A nanobody against the bacterial chemotaxis protein CheY

The starting design was a single-domain antibody set against a surface of helices and loops on CheY. All structures and outcomes here were computed, and none was checked by experiment.

Target sequence: MPATQVLVVDDVRSERLLLRHALVDVEPAVEIVEADGHEGALAAYRRRPADVVFLDVVLRAATGLRTLEELLAFDPRAFVVMVSHHSTREHVLQALRLGARDFVVKPFSLQKLADILARAAHERRALTPLSP

Starting nanobody, numbered sequentially along the chain: EVQLVESGGGLVQPGGSLRLSCAASDYTSDIVVMGWYRQAPGKGREFVAAIATSGSTAYADSVKGRFTISRDNSKNTVYLQMNSLRAEDTAVYYCAAITEDDPDEYYWGQGTQVTVSS

The two are predicted to dock like this:
Amino acid sequence: MPATQVLVVDDVRSERLLLRHALVDVEPAVEIVEADGHEGALAAYRRRPADVVFLDVVLRAATGLRTLEELLAFDPRAFVVMVSHHSTREHVLQALRLGARDFVVKPFSLQKLADILARAAHERRALTPLSP
Amino acid sequence: EVQLVESGGGLVQPGGSLRLSCAASDYTSDIVVMGWYRQAPGKGREFVAAIATSGSTAYADSVKGRFTISRDNSKNTVYLQMNSLRAEDTAVYYCAAITEDDPDEYYWGQGTQVTVSS
């Protein structure tokens, strides 16, 4: 089976690398594509839809929620997880109403990341037909 | 190439505290993530905590709330404050670093022993 494809979107490289290495610690076989903003994220996803998108809420202010909306407009099945330094109840509810599958608050919990990857892998495998 | 030197390990009683330090030197590109892994006897190496130069952190669930990672960027030094230590925290603790020019590779320190025993 192909490796889980992950897209990590954050405009700060050290943030992307922290998350990248946390994901590899959890699942060494994961394949990670990085994007540093709204346009790069959309381009990367359209070129190759990821199994999971980790999307920073702050991509030059409120751009992360805009990126979420456009990813879902392109692919209503996109598995997008929002990432934030700090969340209010209102930010979490807004992301979920827009269709995000989950919300991760920093500092990262490796168990939370593992649970997310397992859910995405399970959803992908559920689409595999049984042989006759 | 990057050299990482850990210090601060030792023997403490359960409930005690230790502060580990790791100093980086001989790097030619910026160090963008620093962190700590640990390895107990007979077990694999496990993630403990990491900090990005932007200030964001990550923790293993087993240490969250008890351990705090911090960084002094002027010296490229990372610290791990370990409070409420338990016997299961006994391990060799290794400093790790990721550089800008070699982002797929960890550089490792030699390790420092932490022993929690009554």

The nanobody's CDR1 lay against target Leu17 and Leu18. CDR2 hydrogen-bonded to target Ser14, Glu15 and His85 and paired its backbone with that of Phe108. CDR3 surrounded target His21 and formed salt bridges to Arg13 and Arg20, while the framework reached Asp25, Ser109 and Leu110. This design served as the initial running best.

1. The first mutant combined A52Q and S56N in CDR2 with E100Q in CDR3. Binder Ala52 had rested on target Ser14 and Leu18, Ser56 had hydrogen-bonded to Glu15 and His85, and Glu100 had formed the salt bridge with Arg13. Computed binding went down sharply, and no reliable complex emerged. Crowding at position 52 or the lost charge at 100 could have been responsible, but the swaps were not separated.

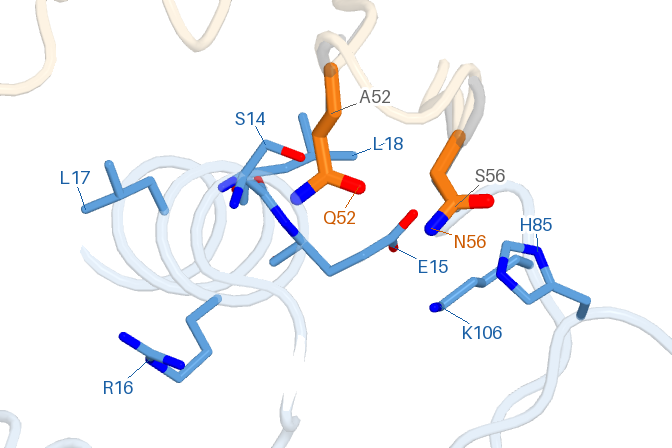
A52Q and S56N laid onto the earlier pose near target Ser14, Glu15, Leu18 and His85, with old side chains gray, new ones orange and target residues blue. Throughout, dashed lines are the polar contacts of just the one model drawn; only those that persist from model to model count as bonds in the text.

2. The swap I98H replaced a CDR3 isoleucine that lay against target His21. This mutant was predicted to bind far worse, with no dependable placement on CheY. A polar, flat imidazole was probably a poor substitute for an aliphatic surface beside the target's ring.

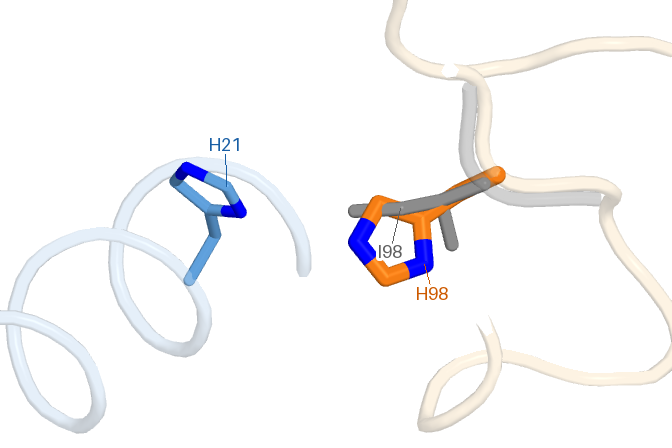
I98H beside target His21.

3. In CDR2, S56T added a methyl group to the serine that bonded to target Glu15 and His85. Predicted affinity was essentially unchanged, and the swap was not kept. The threonine retained the Glu15 bond and touched Leu18, Lys106 and Phe108, but gave up His85. Hydrogen bonds from binder Ser54 to target Ser14 and from binder Tyr106 to target His21 also disappeared, so gains and losses may have cancelled.

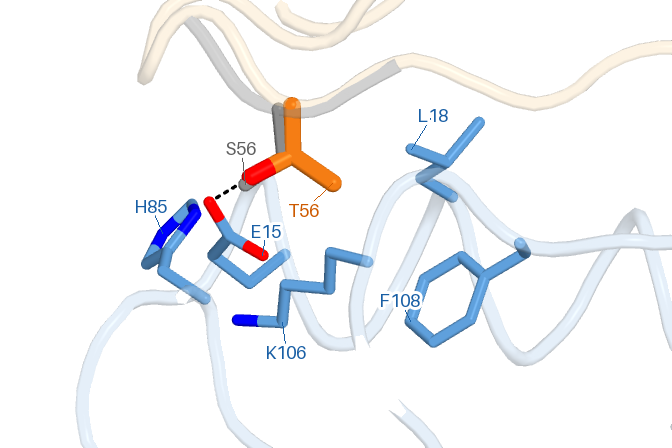
S56T among target Glu15, Leu18, His85, Lys106 and Phe108.

4. D104G removed the CDR3 side chain that paired with target Arg20. Predicted affinity fell steeply, and the complex could not be modelled with confidence. Besides deleting a charge, glycine adds backbone freedom, which may have unsettled the loop.

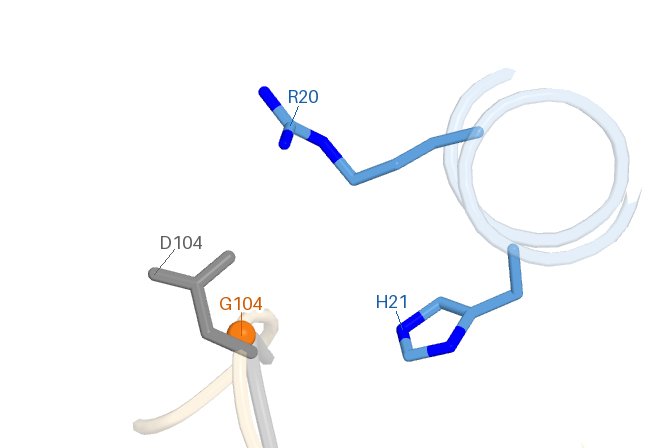
D104G near target Arg20 and His21.

5. Three swaps came together in V33W, A52R and T57V. Val33 of CDR1 had touched target Leu17 and Leu18; in CDR2, Ala52 had met Ser14 and Leu18, and Thr57 had bonded backbone to backbone with Phe108. The mutant underperformed badly in silico and yielded no trustworthy structure. Tryptophan and arginine plausibly needed more room than the helix face allowed, although no single swap could be blamed.

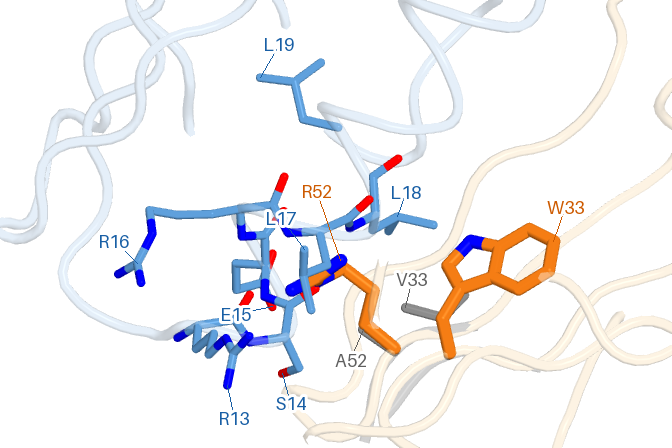
V33W and A52R laid onto the earlier pose along target Arg13 to Leu19.

6. A50I enlarged a CDR2 alanine that only grazed target Leu18. The swap was predicted to strengthen binding, and this mutant became the running best. Ile50 now sat properly against Leu18, probably filling a nonpolar gap. That apparently outweighed the loss of binder Ser54's bonds to target Ser14 and of binder Tyr37's packing against Asp25.

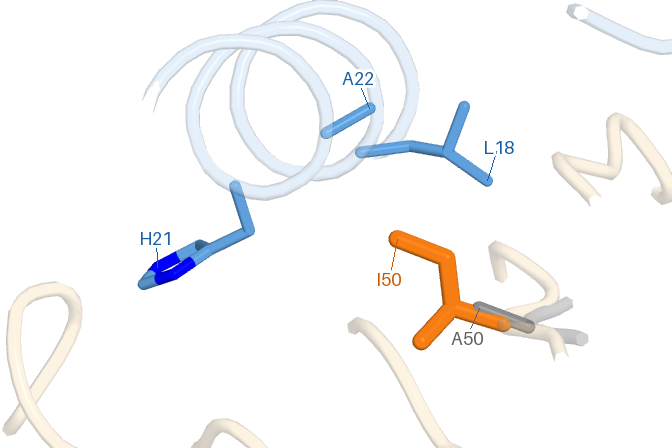
A50I with target Leu18, His21 and Ala22.

7. With Ile50 in place, I98R put arginine where binder Ile98 met target His21. It was predicted to weaken binding greatly, and the nanobody found no convincing position. Like histidine, arginine brought polar groups to a site that seemed to prefer hydrocarbon.

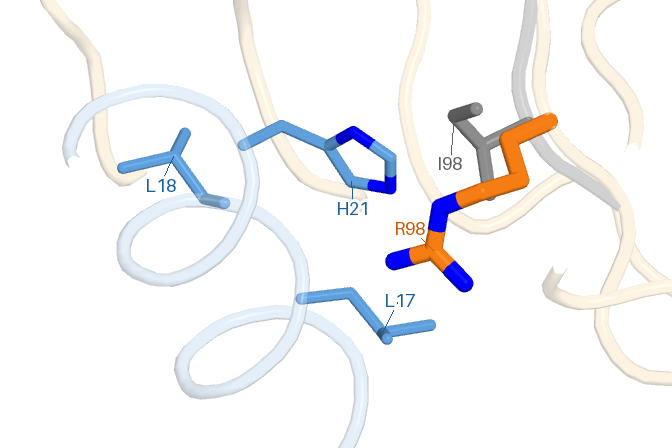
I98R laid onto the earlier pose near target Leu17, Leu18 and His21.

8. The next mutant altered CDR3 through I98M, D104V and Y106H. Binder Ile98 and Tyr106 both leaned on target His21, whereas Asp104 by now only brushed Arg20 and His21. Computed binding dropped a long way, leaving the complex uncertain. Reshaping the surroundings of His21 was a likely cause, but the share of each swap was unknown.

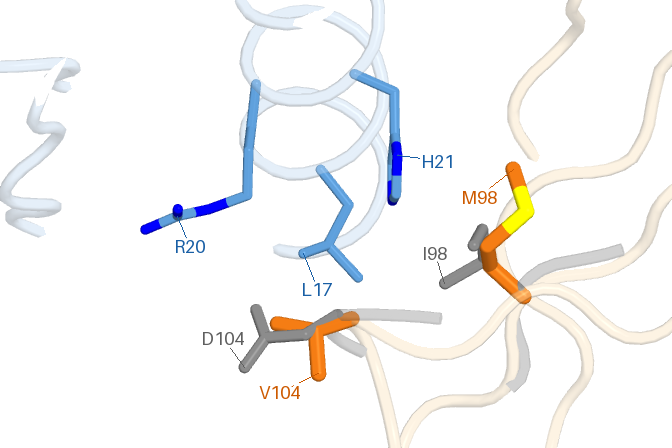
I98M and D104V near target Leu17, Arg20 and His21.

9. Y106L exchanged the CDR3 tyrosine lying against target His21 for leucine. Predicted affinity fell heavily, and no credible binding arrangement was found. Leucine is hydrophobic but has neither a flat ring nor a hydroxyl, which suggested that nonpolar bulk alone was insufficient here.

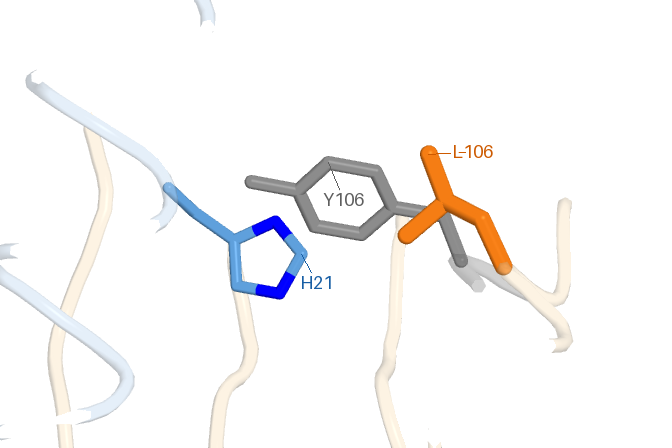
Y106L laid onto the earlier pose beside target His21.

10. T57A trimmed a CDR2 residue whose backbone bonded to that of target Phe108. The mutant outperformed the running best in silico and replaced it. Ala57 made the same backbone bond and nothing new, so the contacts did not explain the gain.

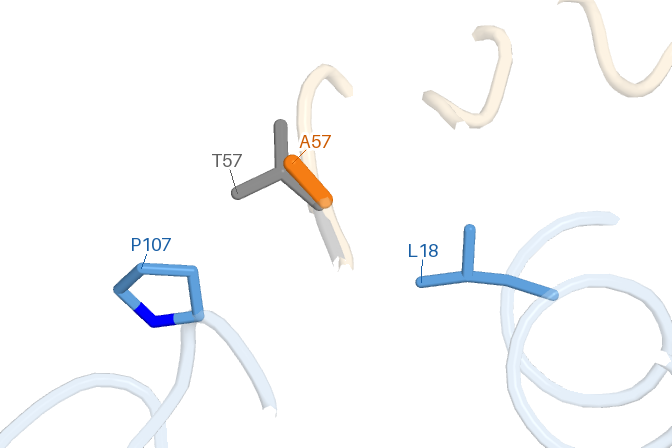
T57A with target Leu18 and Pro107.

11. On the design carrying Ile50 and Ala57, A58S added a hydroxyl to the CDR2 alanine resting on target Phe108. The result was predicted to bind much worse and could not be placed reliably. Burying a hydroxyl against a phenyl ring, without a good hydrogen-bond partner, may have been costly.

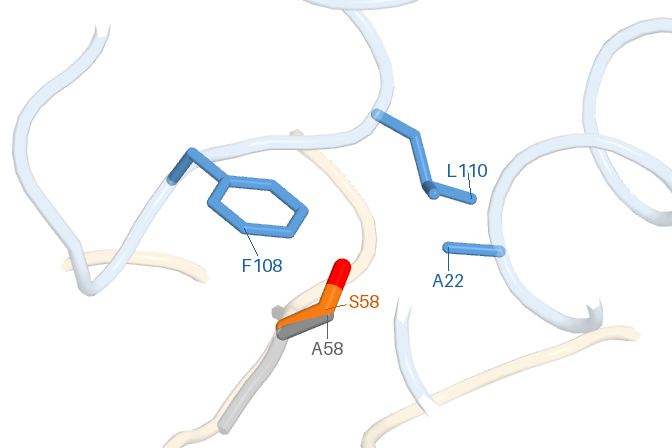
A58S among target Ala22, Phe108 and Leu110.

12. Y106T shortened the binder tyrosine that contacted target His21. Computed binding went down by a wide margin. Thr106 scarcely reached His21, and binder Tyr37 lost its hydrogen bond to target Asp25, although binder Val32 gained contact with Ser14. Together with the leucine result, this pointed to a need for tyrosine's reach or ring.

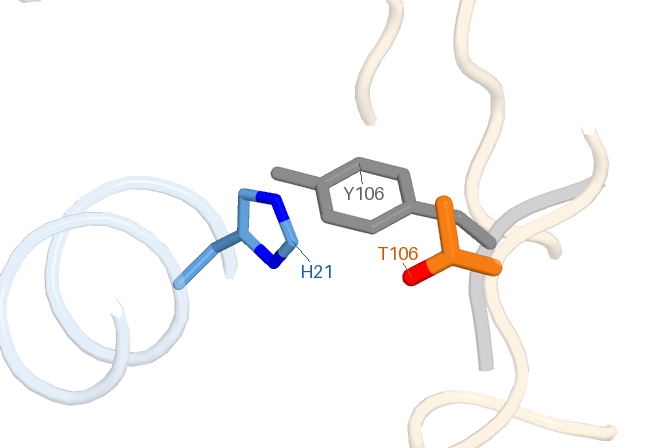
Y106T beside target His21.

13. The swap E100Y replaced the CDR3 glutamate that held target Arg13 through both its carboxylate and its backbone. It was predicted to weaken binding severely, and the modelled placement was unreliable. A bulky, neutral tyrosine cannot form a salt bridge, which probably accounted for the drop.

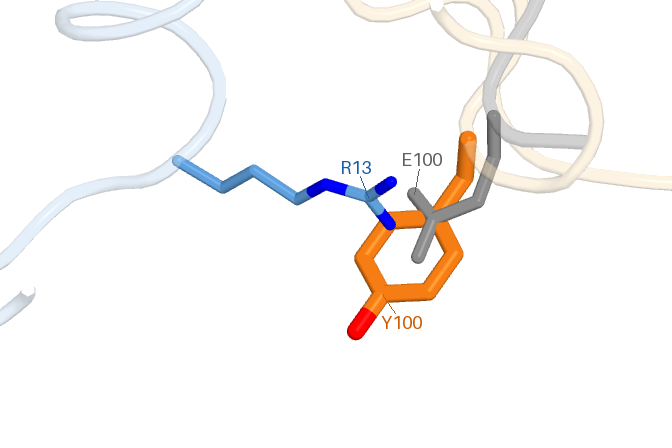
E100Y near target Arg13.

14. A57F placed a ring on the CDR2 residue whose backbone paired with target Phe108. The mutant performed about as well as the running best in silico and was not carried forward. Phe57 kept the backbone bond and touched target Pro107, and binder Tyr59 gained contact with Phe108 and Ser109, but binder Lys64 lost its bond to the Pro107 backbone. Position 57 evidently had room for bulk, so small size was unlikely to explain alanine's earlier gain.

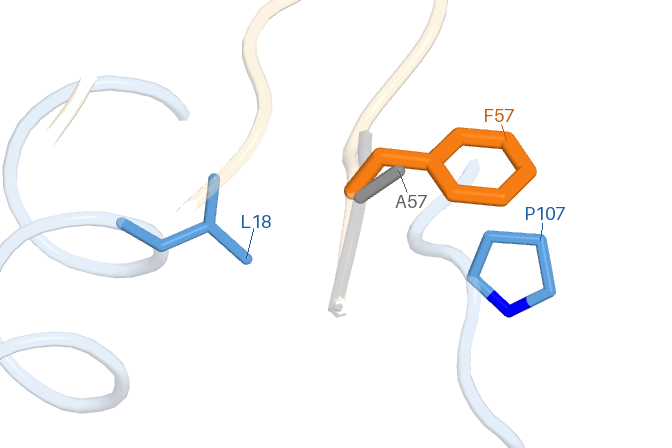
A57F with target Leu18 and Pro107.

15. V32M, T53S and E100D changed each CDR. Binder Val32 had touched target Leu17, Thr53 had hydrogen-bonded to Ser14, and Glu100 had held Arg13. Predicted affinity rose, and all three swaps were kept. Met32 spanned target Arg13, Ser14 and Leu17, while Ser53 and Asp100 preserved their predecessors' bonds. Binder Ser54 regained its bonds to Ser14, and Val33 its contact with Leu18. Methionine's reach may have helped, but the gain belonged to the set.

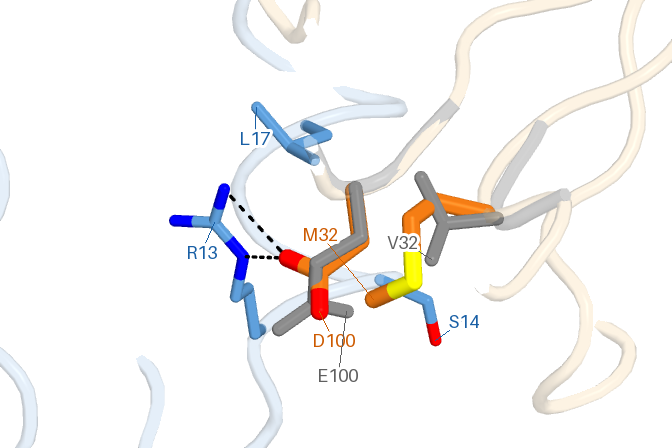
V32M and E100D with target Arg13, Ser14 and Leu17.

The best design overall carried V32M, A50I, T53S, T57A and E100D. It had a confidently modelled interface and was predicted to bind far better than the start.

Final nanobody: EVQLVESGGGLVQPGGSLRLSCAASDYTSDIMVMGWYRQAPGKGREFVAIIASSGSAAYADSVKGRFTISRDNSKNTVYLQMNSLRAEDTAVYYCAAITDDDPDEYYWGQGTQVTVSS

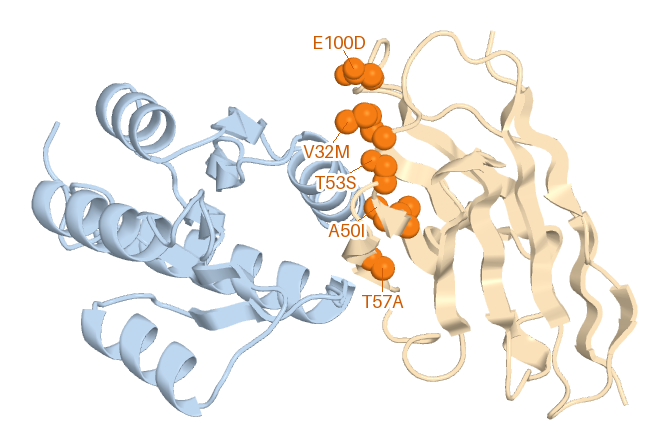
The final complex, with CheY pale blue, the nanobody pale orange and side chains that differ from the start as orange spheres.

The predictions favored nonpolar cover for target Leu17 and Leu18, supplied by binder Met32, Val33, Ile50 and Ala52, with isoleucine preferred to alanine at 50. They favored binder Ile98 and Tyr106 against target His21, an acidic side chain at 100 facing Arg13, and alanine at 58 against Phe108. Small hydroxyl side chains at binder 53, 54 and 56 suited target Ser14 and Glu15. Binder positions 57 and 59 held the loop around target Phe108 through backbone bonds, with alanine or phenylalanine acceptable at 57, while framework Tyr37, Phe47, Asp61 and Lys64 completed the interface.

The predictions argued against histidine or arginine at binder 98, leucine or threonine at 106, serine at 58, tyrosine at 100 and glycine at 104, even though the salt bridge from Asp104 did not persist. Large residues at 33 and 52 also looked unfavorable, but were tested only alongside other swaps.